Tuning a nanobody against a DUF5655 domain-containing protein

The target is a DUF5655 domain-containing protein from Myxococcia: MESEIGRYFEGRLLETQQLLRAIYDMALGQGKDTCAWIDGRELVFGRGEPRGGRGFLRVIPGEVAAVLAFPMGHRIMDPKKKAKGPAGSQTSLSITHASQLDAYLRRMVESAYAHDG

The starting nanobody, numbered sequentially along its chain: QVQLVESGGGSVQAGGSLRLSCAASGSTSRLLMMGWFRQAPGKEREGVAALITFFGPTYYADSVKGRFTVSLDNAKNTVYLQMNSLKPEDTALYYCAAASAVTKRSLPPSSYAYWGQGTQVTVSA

The predicted pose of the binder on its target:
């Protein structure tokens, strides 16, 4: 049985570690009420107490990429439809490098935070 | 649901080193932050070092920066505090603590849900 603590980033490329750090800093910095917790293999960001809620952003780490999932789906600001998903469901997109965390993606996360209030 | 057990405390002369261990057991998969605190007699408990488990950043009190190192042994579910260049003012009861959630300014002891019983560190001049 393997250890559970720290498993999500162990053995990852430096670029992937830098990406996860950038996402974490951006998401946790959305507001004073932002909280982070782990649900399964996902890092969840939400507002208020860390309950069993969906949060405004979920991060699924891969070996060379991170999936950003938006539980509010189509309700966030994403006019170019960069995040994909069925109507009424969460949307997501995959990025591989911290440079892809651009102004557009940051605004998507800002919108998600605002809607989770 | 989470049990934390510290070990490695003891007495040492100034300039010496000690390594504290904190073994975590129980429902540990959701632990996001682990930290070390200390409390000297007549003083309030203060944060010493912390580690974010998901991707590894560490944080230190100014009084220990450069001398203490927090680290994680993922194979053993164990967090360490390596304490070098010890001074008499480092004498305290040292506690391991853990939290399942992190907020932007989540540094005070009240932010940690799980605590060990403490291990004594005594540094003589």

All structures and outcomes here are computed, not measured in experiments.

Q: Binder L31, in CDR1, grazes target I5 and I38, while F55, in CDR2, rests against target R21 and Y24. Do L31W and F55S confer improved recognition of the target?

A: No, predicted recognition worsens greatly, and no reliable binding pose emerges. Serine may give up useful ring packing, or tryptophan may be too bulky. The starting design remains the parent sequence, on which the next substitutions are made.

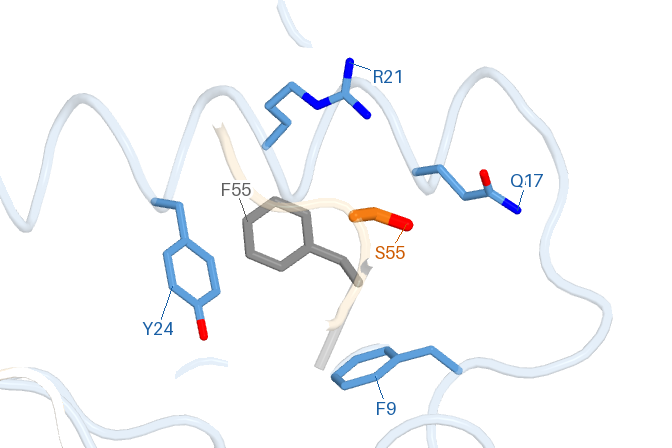
F55S near target R21 and Y24, with the old side chain gray, the new one orange and target residues blue. Each close-up shows one of several predicted models, with close polar atoms joined by dashes; the text follows the consensus of the predictions, so the two can differ.

Q: Binder L31 lightly touches target I5 and I38. In CDR3, T103 lies against target C35, and R105 has no steady partner. Is the L31I, T103V, R105L variant a stronger binder?

A: Yes, it is predicted to be stronger, and it becomes the parent sequence. I31 settles against target I5, V103 stays on target C35, and L105 meets Y24 and L28 on a target helix. Binder F55 also reaches target Q17. Better hydrophobic packing is a plausible reason, though no single substitution can take the credit.

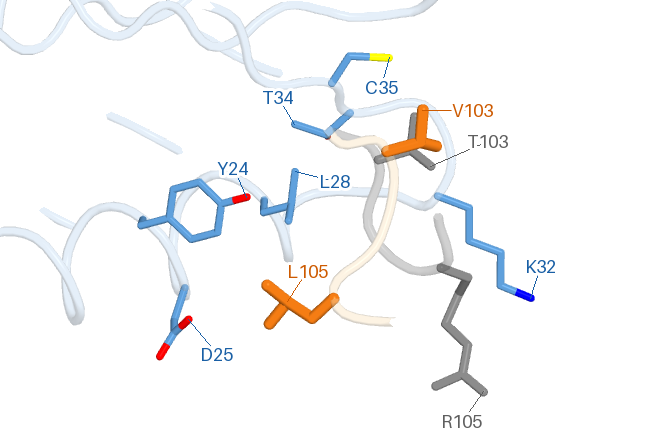
T103V and R105L with target Y24, L28 and C35.

Q: Binder L32 sits against target A36, I38 and L43, and F55 against target Q17, L20, R21 and Y24. Binder S100 skims the target strand from A36 to I38. Do L32F, F55L and S100T render the binder less effective?

A: Yes, far less effective in the prediction, with no dependable pose. A ring at 32 may crowd the strand, and leucine at 55 may cover the helix less well.

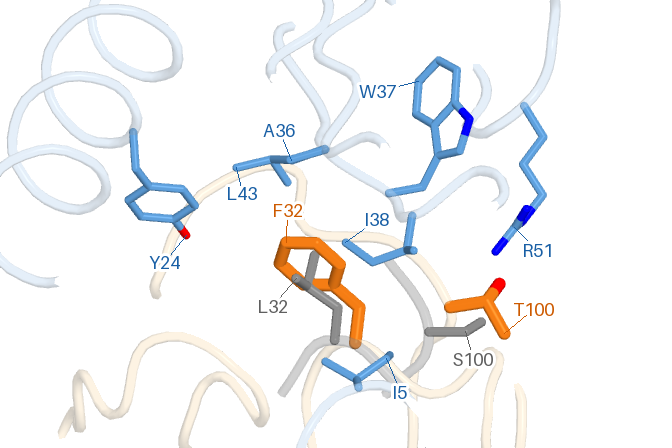
L32F and S100T with target A36, W37 and I38.

Q: Binder L32 contacts target A36, I38 and L43, I52 contacts target Y24, and F54 lies among target Y8, I38, E42, L43 and P61. How's binding affected by L32V, I52L and F54Y?

A: Negatively, and by a large predicted margin. The variant cannot be placed on the target with confidence. All three substitutions are conservative, which suggests that exact shape matters in this patch.

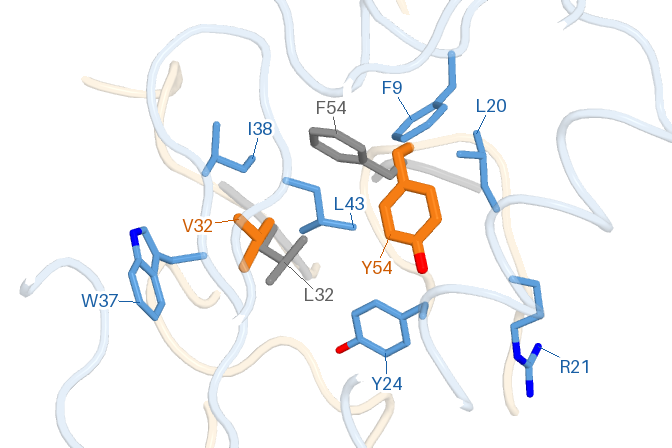
F54Y and L32V, overlaid on the parent's pose, near target F9, I38 and L43.

Q: Binder T28 hydrogen-bonds to the backbone of target S3 and touches target I5, while F55 covers target Q17, L20, R21 and Y24. Is the interaction likely to be reinforced by T28N and F55W?

A: No, it is likely to be severely undermined, and no convincing complex is predicted. Tryptophan keeps position 55 aromatic but may not fit, and asparagine lacks the threonine methyl group that could suit target I5.

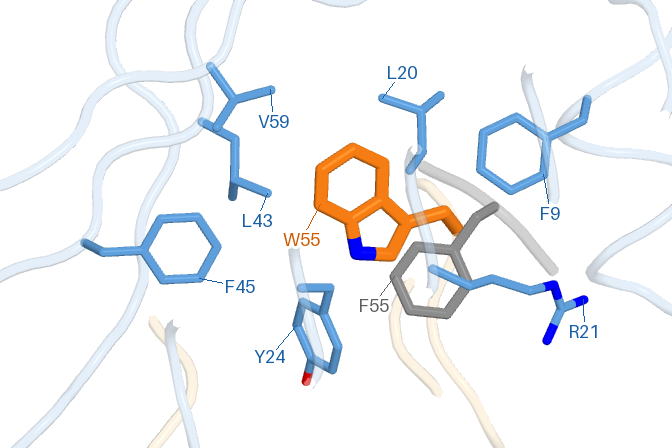
F55W with target L20, R21 and Y24.

Q: Binder L32 and F54 both touch target I38 and L43, among other residues, and F55 leans on the target helix around R21. Do L32M, F54G and F55A improve recognition of the target?

A: No, computed recognition is much worse, and the pose is unresolved. Removing two neighboring rings probably strips away much of the hydrophobic contact, and glycine may also loosen CDR2.

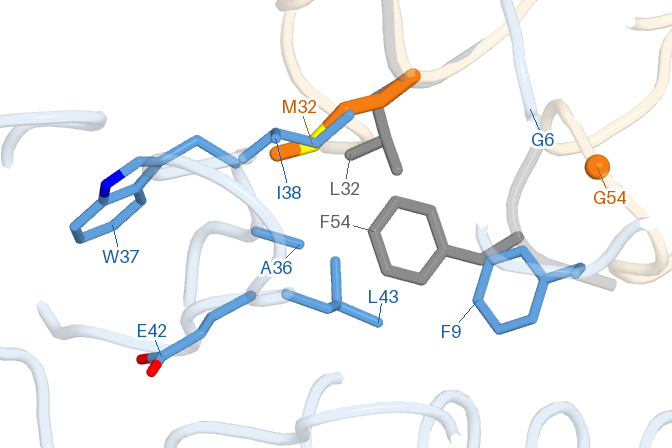
F54G and L32M, overlaid on the parent's pose, near target A36, I38 and L43.

Q: Binder S29, I31 and V103 rest on target S3, I5 and C35, respectively. Is the S29K, I31L, V103E variant a stronger binder?

A: No, it's predicted to be a much weaker one. K29 and L31 only brush target I38, and E103 only brushes target T34 and C35. Binder N77 loses its hydrogen bond and packing with target I5, and F55 loses target Q17. A looser hold on target I5 may explain part of the drop.

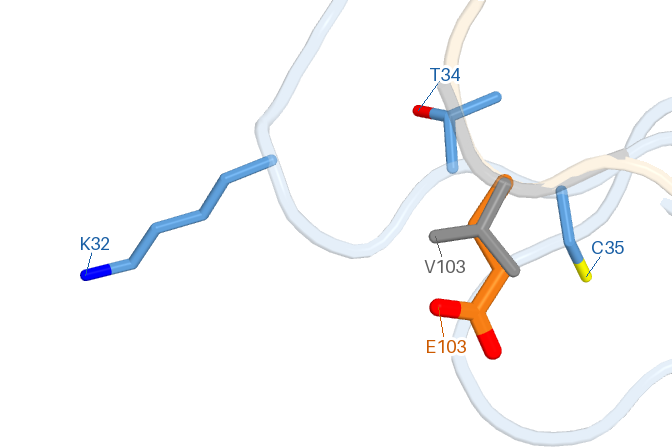
V103E with target K32, T34 and C35.

Q: Neither binder M33, in CDR1, nor P108, in CDR3, has a steady contact with the target. Do M33Q and P108A make the binder less effective?

A: No, it is predicted to be more effective, and both substitutions join the parent sequence. Neither new residue makes a lasting contact either, so the contacts do not explain the gain.

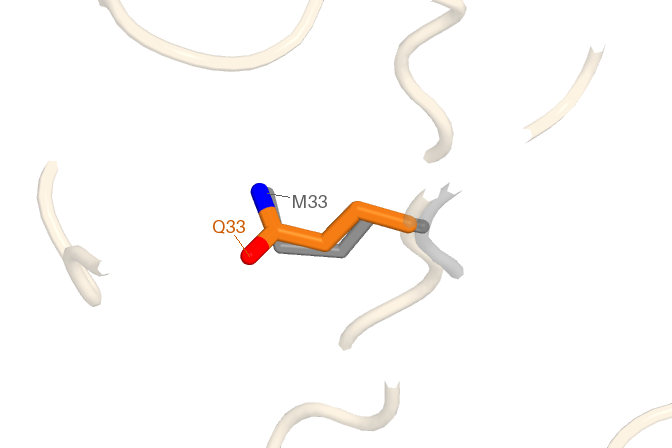
M33Q, with no target residue close enough to draw.

Q: Binder F54 touches target Y8, I38, E42, L43 and P61, and its backbone hydrogen-bonds to target R12. Binder G56 grazes target F9, and V103 grazes target K32, T34 and C35. How's binding affected by F54Y, G56Y and V103E?

A: Very negatively, according to the prediction, which yields no trustworthy pose. An added hydroxyl and an extra ring could crowd CDR2. F54Y and V103E have each appeared in another poor design, but neither is tested alone.

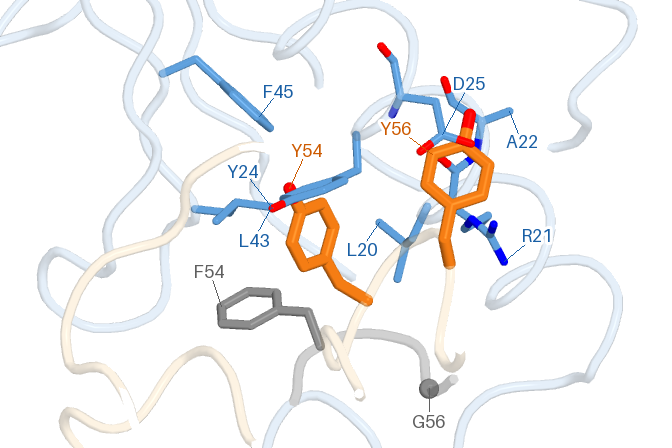
F54Y and G56Y, overlaid on the parent's pose, near target R21, Y24 and L43.

Q: The backbone of binder P57 hydrogen-bonds to target R21, A99 has no steady partner, and S100 skims target A36 and W37. Are P57D, A99I and S100R likely to reinforce the interaction?

A: Yes, it is predicted to be reinforced, and this design becomes the parent sequence. D57 forms a salt bridge with target R21, while I99 makes no steady contact and R100 just reaches target W37. The pose shifts: binder I31 and M34 meet target M1, L32 trades target A36 and L43 for W37, and T28 leaves target I5. The new charge pair is an appealing explanation, but it cannot be separated from these other changes.

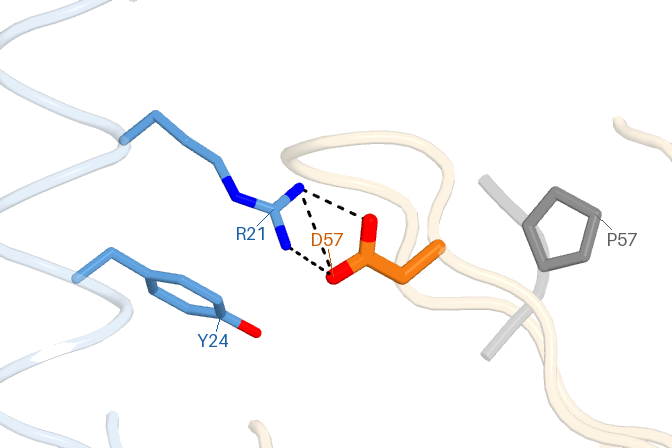
P57D with target R21 and Y24, the earlier binder overlaid on the variant's pose.

Q: Binder S29 lightly touches target M1, S3 and E4, and R100 grazes target W37. Do S29K and R100Y confer better recognition of the target?

A: No, predicted recognition worsens. Y100 still makes only glancing contact with target W37, and K29 lands near target R7, where the two positive charges may repel. Binder framework residues L72 and N74 also lose their packing against target M1 and E2, respectively.

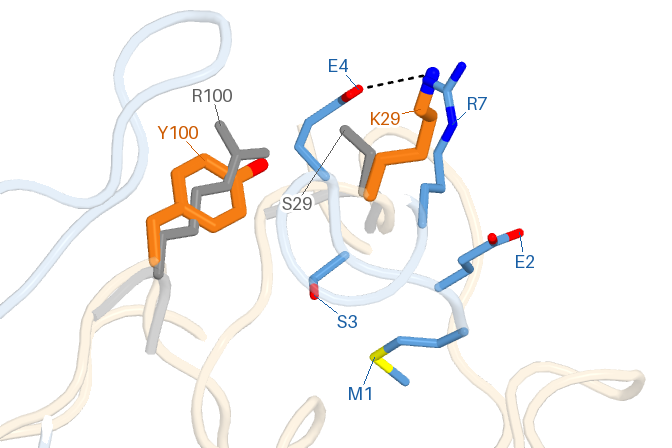
S29K and R100Y, with target S3, E4 and R7.

Q: Binder S29 brushes target M1, S3 and E4, while R30 forms a salt bridge with target E4 and leans on target I38. Is the S29M, R30E variant a stronger binder?

A: Yes, stronger as modelled, and both substitutions enter the parent sequence. E30 forms a salt bridge with target R51, and M29 only grazes target S3. Binder T28 regains target I5 and its hydrogen bond to the target S3 backbone, F54 gains target G6, and binder I31, M34 and L72 let go of target M1. The reversed charge may suit this pose better, although M29 could also contribute.

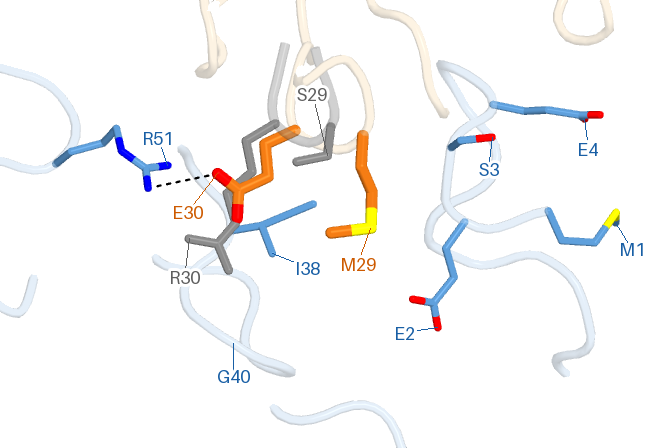
R30E and S29M with target S3, E4 and R51.

Q: Binder I52 skims target Y24, T53 rests on target I5, and V103 lightly touches target T34, C35 and P50. Do I52L, T53S and V103Q render the binder less effective?

A: Yes, it is expected to be far less effective. Some contacts are gained: L52 lies against target Y24, F54 meets target L43, and Q103 hydrogen-bonds to the backbone of target K32 and D33. But S53 hardly reaches target I5, and binder V102 and K104 both lose target L28. Those losses may outweigh the gains.

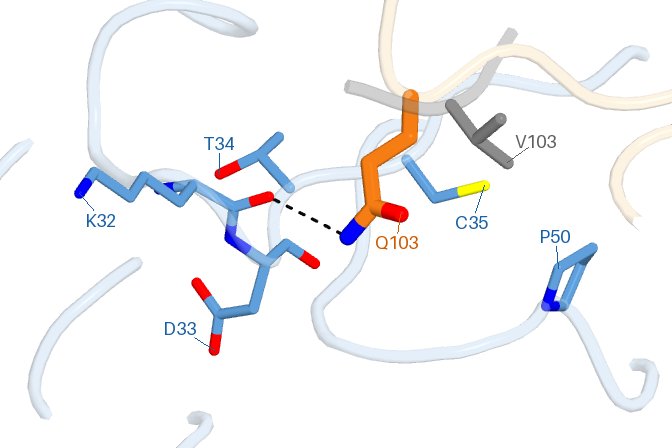
V103Q with target K32, D33 and C35.

Q: Binder M29 grazes target S3, and F55 sits against target F9, R21 and Y24. Is the interaction likely to be reinforced by M29K and F55Y?

A: No, it is predicted to be badly undermined, with no reliable pose. The tyrosine hydroxyl may be hard to bury against the helix, and lysine at 29 has already featured in two poorer designs, so either could be responsible.

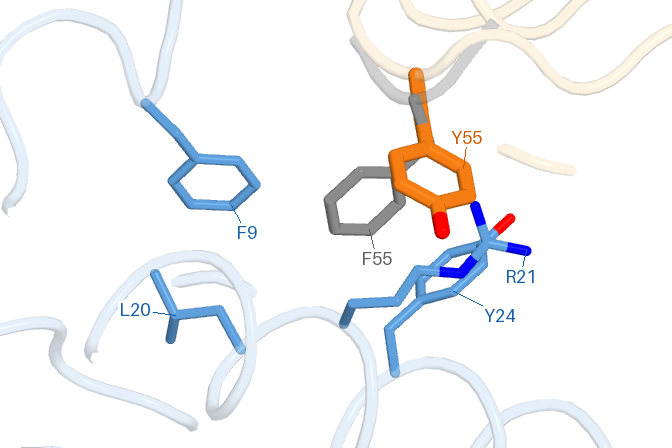
F55Y, overlaid on the parent's pose, near target F9, R21 and Y24.

Q: Binder I31 contacts target I5, F54 contacts target G6, F9 and Y24, and F55 contacts target F9, R21 and Y24. How's binding affected by I31T, F54W and F55Y?

A: Negatively: predicted binding falls steeply, and no clear pose emerges. Threonine offers target I5 less hydrophobic surface, and the larger, more polar rings may not fit where the phenylalanines do.

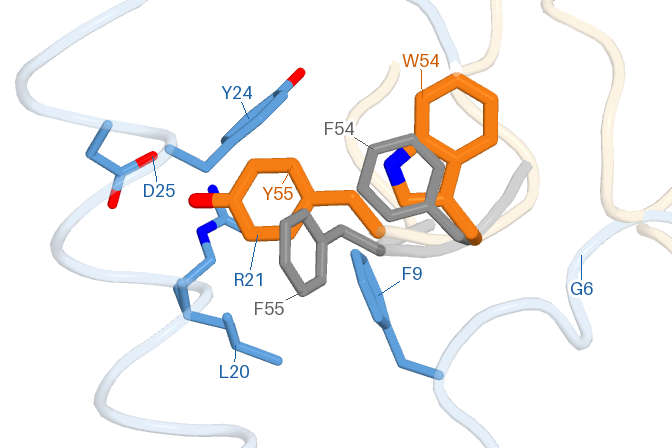
F54W and F55Y, overlaid on the parent's pose, near target F9, R21 and Y24.

The best design overall carries S29M, R30E, L31I, M33Q, P57D, A99I, S100R, T103V, R105L and P108A. It has a confidently modelled interface and is predicted to bind far better than the starting nanobody.

Its sequence is: QVQLVESGGGSVQAGGSLRLSCAASGSTMEILQMGWFRQAPGKEREGVAALITFFGDTYYADSVKGRFTVSLDNAKNTVYLQMNSLKPEDTALYYCAAIRAVVKLSLAPSSYAYWGQGTQVTVSA

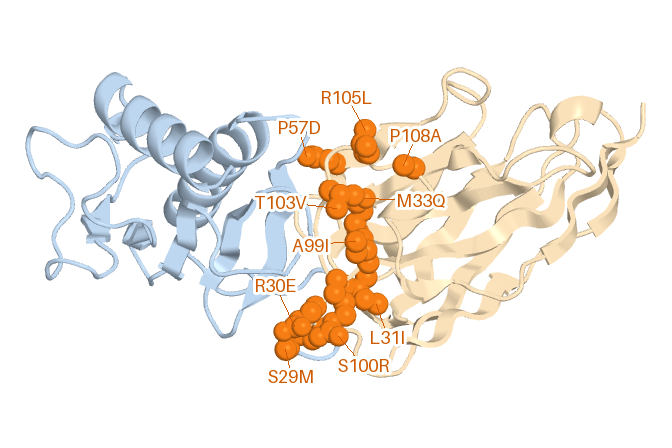
The final complex, with the target pale blue, the binder pale orange and side chains that differ from the start as orange spheres.

Against this target, the predictions favor phenylalanine at binder positions 54 and 55, facing target F9 and Y24. Every design that changes either one loses a reliable pose, even with another aromatic ring, though each also carries other substitutions. They also favor a close fit around target I5, supplied by binder T28, I31, T53 and L72, with binder N74 and N77 hydrogen-bonding to its backbone. Leucine at binder position 32 covers target W37 and I38. In CDR3, V102 pairs backbone to backbone with target A36, and both V102 and K104 hold target L28.

Around that core, the predictions favor acidic side chains at binder positions 30 and 57, opposite target R51 and R21. M33Q and P108A help as a pair, for reasons the contacts do not reveal. With the caution that no substitution is tested alone, the things to avoid are lysine at binder position 29, glutamate at 103, replacements for binder L32, F54 or F55, and new contacts that come at the cost of the packing on target I5 and L28.